Q: The target is the PAZ domain of Arabidopsis thaliana protein argonaute 7: EFLTDLPRNKGRELSLEEKREVEKALKNIRVFVCHRETVQRYRVYGLTEEITENIWFPDREGKYLRLMSYFKDHYGYEIQFKNLPCLQISRARPCYLPMELCMICE

The starting design is an 85-residue minibinder: SVTRRQLVRMTKGEISMAKDILRNARRDGDPPYLIRSLERIVRRFRRILRQARRGASKQAIADYYATVDALDTVHEVIIYLQGGP

Modelled complex:
Amino acid sequence: EFLTDLPRNKGRELSLEEKREVEKALKNIRVFVCHRETVQRYRVYGLTEEITENIWFPDREGKYLRLMSYFKDHYGYEIQFKNLPCLQISRARPCYLPMELCMICE
Amino acid sequence: SVTRRQLVRMTKGEISMAKDILRNARRDGDPPYLIRSLERIVRRFRRILRQARRGASKQAIADYYATVDALDTVHEVIIYLQGGP
């Protein structure tokens, strides 16, 4: 089941209350993703403060890339839910996944 | 605190996750030192599972969390080398 299975919030930011509910539901879970050829599981550490449209992260050379540009360029995928936060998938590094690509591991 | 049944379940889940990361790393041709680290991590989790079946000792629980941290560290390096998730 996709995390973006929240059709009532399509295209808008989550409220503080909604973010808290989502973070509570995500505590200690793993997700898997559909954008790669093979299934890969990730541990979820939380939600980003920023919305997906405003997220940047450094590449291998230390150059900051817009997350949306990365997914378009690397996977040919146009992120649809730009106003949602991303999932933090690393404790120590700026590693993020758009919520719309993630399914909860049961 | 963590019970025996909980530790067994948690450790089995980590073995499954670590094996997926290892399979993908081998397929993607990731550097041999990362492959070796993942292989060691799988072996460490299997040892922890055997310990956990006998009881959730303080040492088994500590080894579990240390090994989770090791797995996350290796996985983060792999994601970095890929250029992103």
């Amino acid at each position: 089941e996709f995390l973006t299975d929240l059709p009532r919030n399509k295209g808008r930011e989550l409220s503080l209350e909604e973010k808290r509910e989502v973070e509570k539901a995500l505590k200690n879970i793993r997700v898997f993703v559909c954008h790669r050829e093979t299934v890969q599981r990730y541990r979820v550490y939380g939600l980003t403060e920023e919305i997906t449209e405003n997220i940047w992260f450094p590449d291998r050379e230390g150059k900051y890339l817009r997350l949306m540009s990365y997914f378009k360029d690397h996977y040919g995928y146009e992120i649809q839910f730009k106003n949602l936060p991303c999932l933090q998938i690393s404790r120590a590094r700026p590693c993020y996944l758009p919520m719309e690509l993630c399914m909860i591991c049961e | 605190s963590v019970t025996r049944r909980q530790l067994v379940r948690m450790t089995k889940g980590e073995i499954s996750m670590a094996k997926d990361i290892l399979r993908n790393a081998r397929r993607d041709g990731d550097p041999p030192y990362l492959i070796r680290s993942l292989e060691r991590i799988v072996r460490r989790f299997r040892r922890i599972l055997r310990q956990a079946r006998r009881g959730a000792s303080k040492q088994a629980i500590a080894d579990y969390y240390a090994t989770v941290d090791a797995l996350d560290t290796v996985h983060e390096v792999i994601i970095y080398l890929q250029g992103g998730p």

How does it sit on the target?

A: It docks through helices 1 and 3 and its tail. On helix 1, M17 lies against target R30, R41, Y42 and R43, while E14, D20 and D28 form salt bridges with target arginines. On helix 3, D69 and D72 pair with target R91, and H75 and I79 rest on target Y42. The tail reaches target Y70, Y75 and L97. All structures and outcomes here are computed, not measured.

Q: With that as the baseline, what does H75N do?

A: Predicted binding is about the same, so the baseline stays. The histidine rests on target Q40 and Y42, whereas asparagine only grazes R41 and Y42. Binder Q82 gains a hydrogen bond to target R36, which may offset the lost packing.

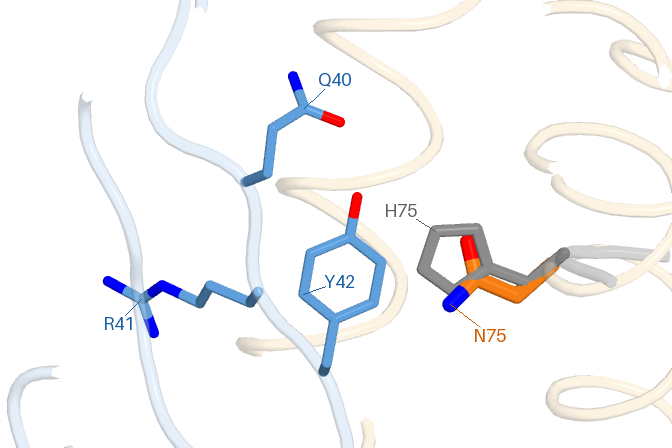
H75N beside target Q40, R41 and Y42, with the old side chain gray, the new one orange and target residues blue. The close-ups each come from a single predicted structure, whose polar contacts are dashed; a bond that most other predictions lack is treated as absent in the text.

Q: What about M17W, on helix 1?

A: This candidate is predicted to bind more weakly and is dropped. Tryptophan keeps methionine's neighbors and adds a hydrogen bond to the backbone of target R41. However, binder E14 loses its salt bridge to target R30, and binder N24 its hydrogen bonds to target T38 and Q40. The double ring may be too bulky here.

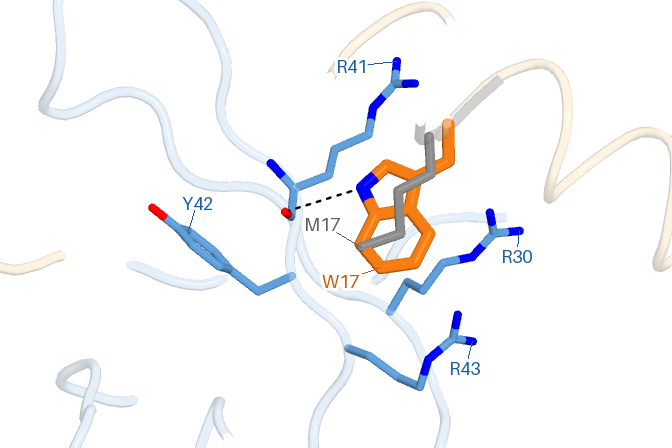
M17W with target R30, R41, Y42 and R43.

Q: And M17W together with E76D?

A: The pair is also predicted to bind more weakly, and neither edit stays. Binder E14 again parts from target R30. On helix 3, the shorter aspartate keeps the hydrogen bond to target S90 and touches R93, but misses the backbone of R91. It does not rescue the tryptophan.

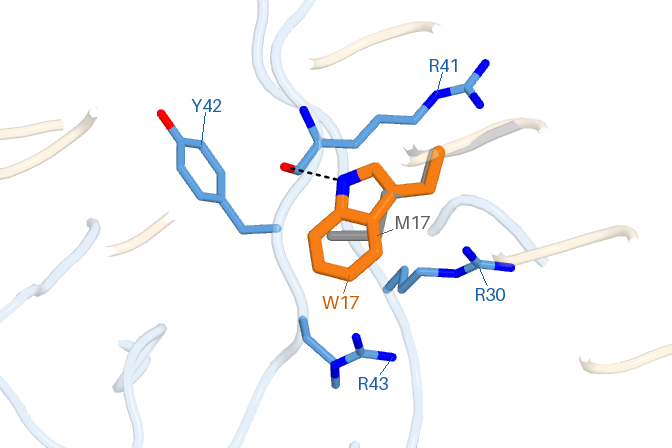
M17W in the paired candidate, with target R30, R41, Y42 and R43.

Q: How does Q82N fare, at the end of helix 3?

A: Predicted binding is essentially unchanged, and the baseline stands. Glutamine's backbone hydrogen-bonds to target R60, which asparagine only brushes. In the tail, G84 loses its bond to target Y70 while P85 gains packing against target Y42 and I89, perhaps an even trade.

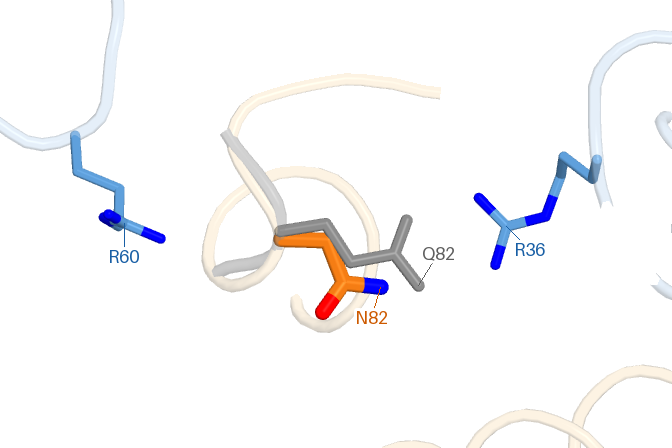
Q82N with target R36 and R60.

Q: What happens with D20L and I21L on helix 1?

A: They make little difference to predicted binding and are not kept. Binder position 20 exchanges a salt bridge with target R41 for packing against V39 and R41, and position 21 loses a faint touch on target Q40. Nonpolar contact may roughly replace the charge pair.

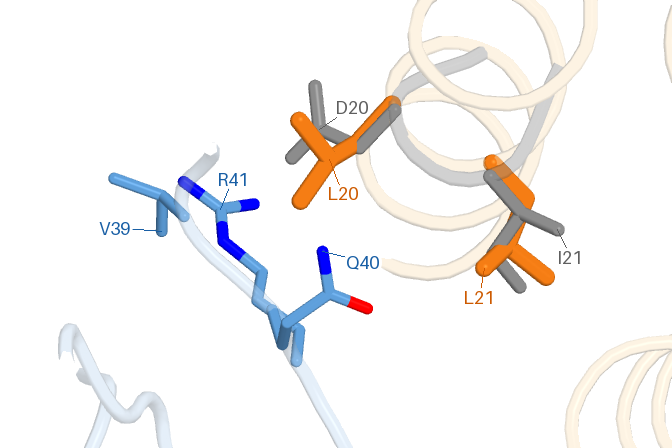
D20L and I21L with target V39, Q40 and R41.

Q: What does Q82E do?

A: This candidate is predicted to bind far more tightly and becomes the baseline. The backbone bond to target R60 gives way to a salt bridge with R36, in a target loop. Binder T73 and E76 also gain polar contacts with target R91. Glutamate is about glutamine's size, and neutral asparagine changes little, so the negative charge is the likely cause.

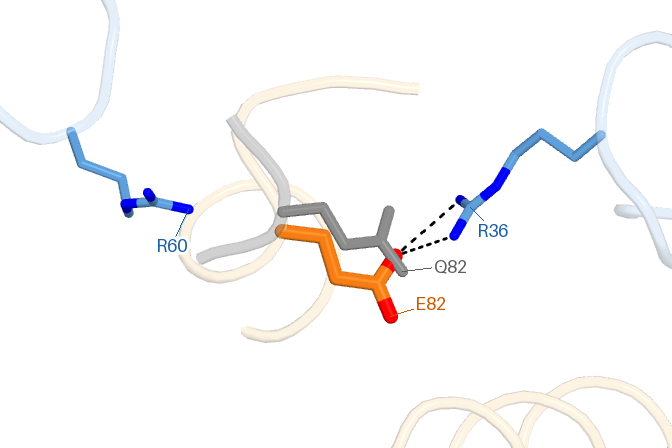
Q82E with target R36 and R60.

Q: With E82 in place, what about H75V?

A: It is predicted to bind far more weakly, so histidine stays. Both side chains lie against target Y42, but binder T73 and E76 now lose hydrogen bonds to target R91. Since asparagine is tolerated in the starting design, smaller size alone seems an unlikely cause. Valine branches close to the backbone, which may suit this helix poorly.

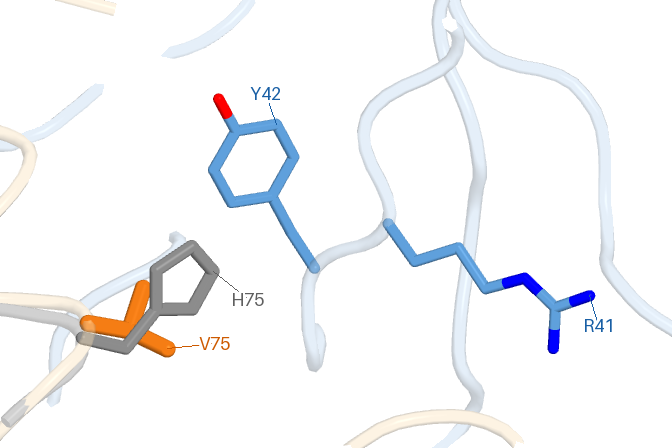
H75V with target R41 and Y42.

Q: And E14Y with D28Y, both on helix 1?

A: Much weaker binding is predicted, and both are discarded. Binder E14 forms salt bridges with target R30 and R43, and binder D28 with target R36. The tyrosines still reach those arginines through packing and hydrogen bonds, but carry no charge. Losing that attraction probably matters, though neither edit is isolated.

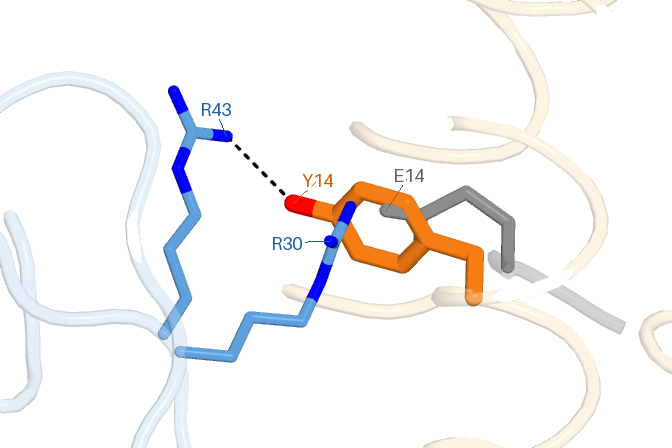
E14Y with target R30 and R43.

Q: What comes of G13W?

A: The candidate is predicted to bind far more weakly and is set aside. Glycine hardly reaches target R30. Tryptophan lies against it, but binder M17, a helical turn away, loses its packing on target R30, R41 and Y42. The added bulk seems to prop helix 1 away from the target's strands.

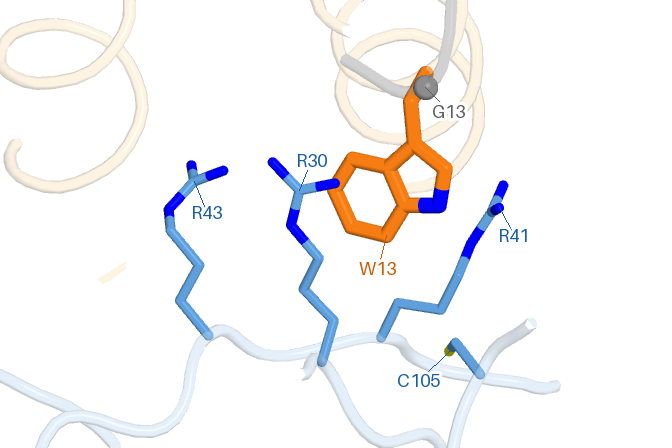
G13W with target R30, R41, R43 and C105.

Q: How about M17F with A60V?

A: This candidate is predicted to bind slightly more tightly, and both edits join the baseline. Phenylalanine covers the same target residues as methionine: R30, R41, Y42 and R43. Binder position 60, on helix 3, has no lasting target contact before or after. A single ring may fit this patch better than tryptophan does, but the small gain belongs to the pair.

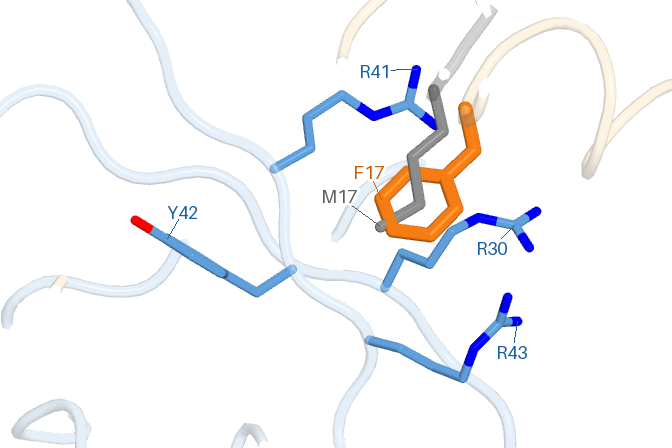
M17F with target R30, R41, Y42 and R43.

Q: What do N24L and P85R do together?

A: They are predicted to make the design bind much more weakly, so the baseline holds. Leucine cannot make asparagine's hydrogen bond to the backbone of target V39. At the tail's tip, arginine trades proline's packing on target Y42, I89 and L97 for F57, Y70 and F71. Binder E82 also loses its salt bridge with target R36, a plausible cost that cannot be assigned to either edit alone.

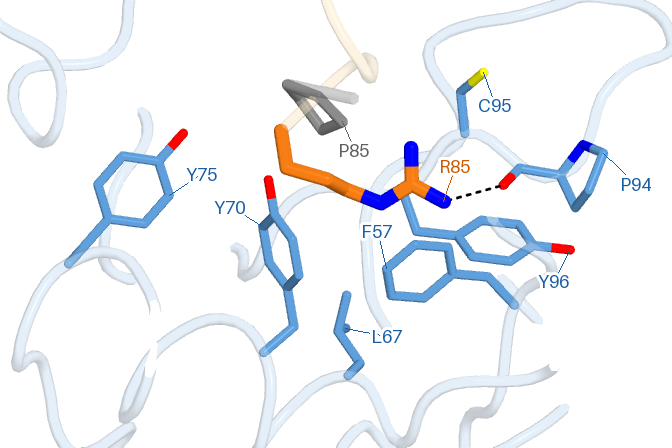
P85R with target F57, Y70, Y75, P94 and their neighbors.

Q: What about E76Y, on helix 3?

A: It is predicted to bind more tightly and is carried forward. Glutamate hydrogen-bonds to target S90 and pairs with R91, whereas tyrosine lies against R93 and C95 in the same target loop. Binder I79 also gains target C95, and binder Y80 gains target D59. The ring's broad packing surface appears to outweigh the lost salt bridge.

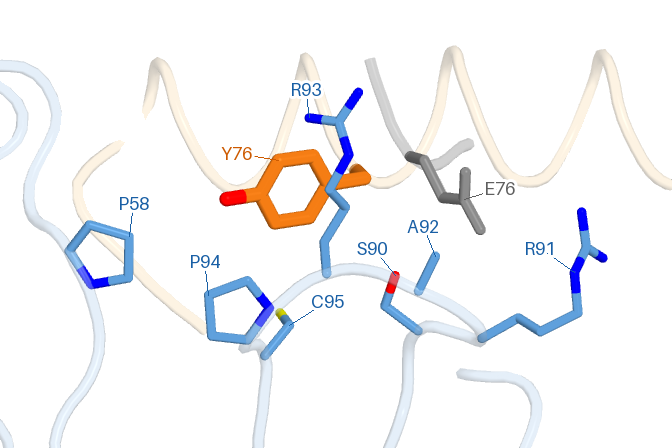
E76Y with target S90, R91, R93, C95 and their neighbors.

Q: And V68D, on the same helix?

A: The prediction is far weaker binding, so valine remains. Valine only skims target R43, and aspartate gains a salt bridge with target R91. Yet the bridges from binder D72 to target R43 and from binder E14 to target R30 disappear. Another acid beside binder D69 and D72 may upset the existing pairings.

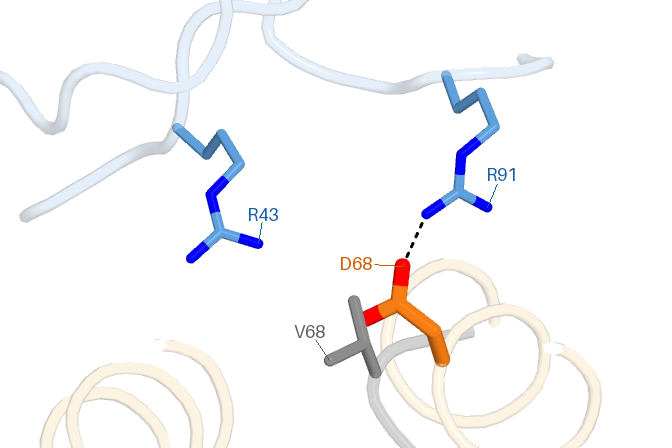
V68D with target R43 and R91.

Q: How does I79Y fare?

A: It is predicted to bind much more weakly and is not adopted. Tyrosine keeps isoleucine's contacts with target Y42 and C95 and adds I89, but binder Y80 loses its hydrogen bonds to the backbone of target D59 and R60. The larger side chain may displace its neighbor.

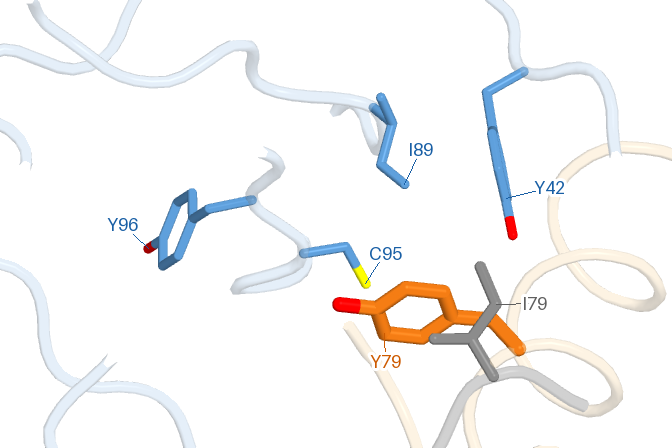
I79Y with target Y42, I89, C95 and Y96.

Q: What does D20W do?

A: This candidate is predicted to bind far more weakly, leaving the baseline in place. In this baseline, aspartate only grazes target V39 and R41. Tryptophan presses against target Q40 and R41, while binder R27 leaves target T38 and binder D72 loses its bridge to target R43. Leucine is tolerated here in an earlier pair, so bulk seems a likelier cause than lost charge.

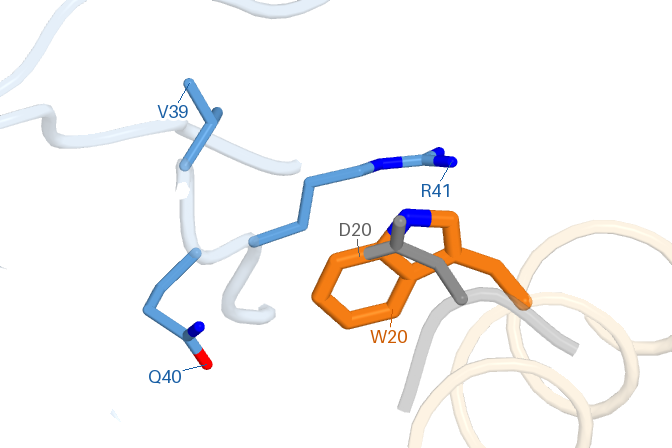
D20W with target V39, Q40 and R41.

Q: And D20M combined with Y80H?

A: The combination is predicted to bind more weakly and is dropped. Methionine settles against target R41. Histidine touches target F57 and C95, giving up tyrosine's packing and hydrogen bonds at target D59 and R60. Binder F17 also loses contact with target R41 and Y42. Either edit could be responsible.

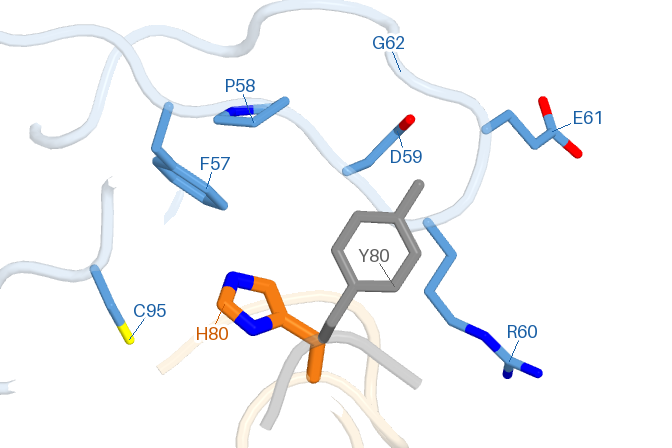
Y80H with target F57, D59, R60, C95 and their neighbors.

Q: What happens with P85Y in the tail?

A: Binding is predicted to be much weaker, so proline stays. Proline rests on target Y70 and L97, while tyrosine spreads over a wider target patch including F57, L67, F71 and I89. Meanwhile binder I79 loses target C95, and binder Y80 loses target D59. Fitting the ring in may pull the end of helix 3 out of position.

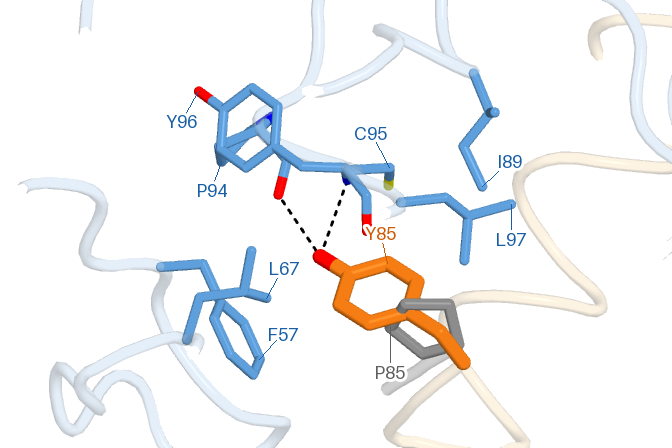
P85Y with target F57, L67, I89, L97 and their neighbors.

Q: What about S37R with G84P?

A: This candidate is predicted to bind far more weakly, and neither edit is kept. Binder position 37, on helix 2, makes no stable target contact either way. Proline keeps glycine's backbone bond to target Y70 and adds packing on F57, D59 and Y70. Binder I79 and Y80 again lose target C95 and D59, respectively. A stiffer tail could explain that, though the arginine may contribute.

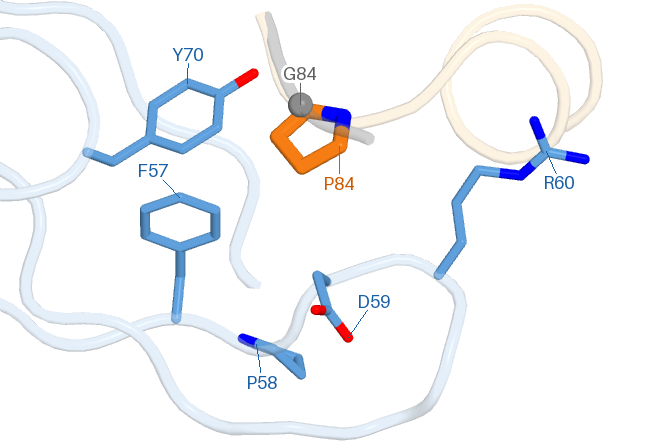
G84P with target F57, P58, D59, R60 and Y70.

Q: Which design comes out best overall?

A: The one carrying Q82E, M17F, A60V and E76Y. It is predicted to bind far more tightly than the starting design, and its interface is modelled with confidence.

Its sequence is: SVTRRQLVRMTKGEISFAKDILRNARRDGDPPYLIRSLERIVRRFRRILRQARRGASKQVIADYYATVDALDTVHYVIIYLEGGP

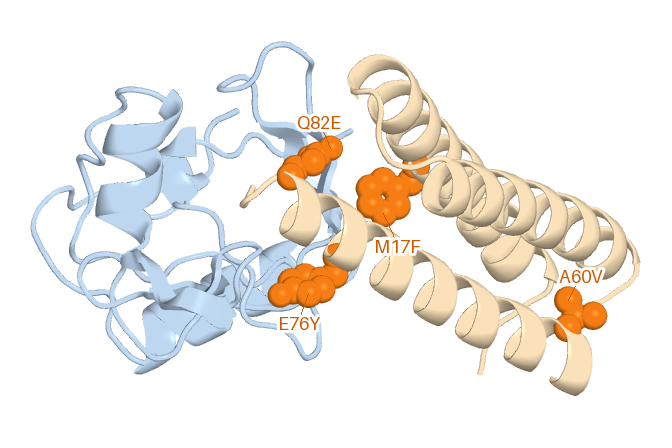
The whole final complex, with the target pale blue, the binder pale orange and the side chains changed by M17F, A60V, E76Y and Q82E as orange spheres.

Q: What does this target want from a binder?

A: The predictions favor well-placed acids facing its arginines: binder E82 at target R36, binder E14 at target R30 and R43, and binder D69 and D72 at target R91 and R43, respectively. Between these, they favor packing groups of the right size. On the binder, that means phenylalanine or methionine at 17 against the target's strands, tyrosine at 76 against target R93 and C95, and histidine at 75 and isoleucine at 79 over target Y42. Binder Y80 holds the backbone of target D59 and R60, and the compact G84 and P85 offer their backbone to target Y70.

The predictions disfavor tryptophan at binder positions 13, 17 and 20, tyrosine at 79 or 85, valine at 75, an extra acid at 68, and replacing the acids at 14 and 28 together with tyrosines. Many of these edits gain contacts locally while established ones vanish elsewhere, so a new contact is best judged by how much of the surrounding interface survives it.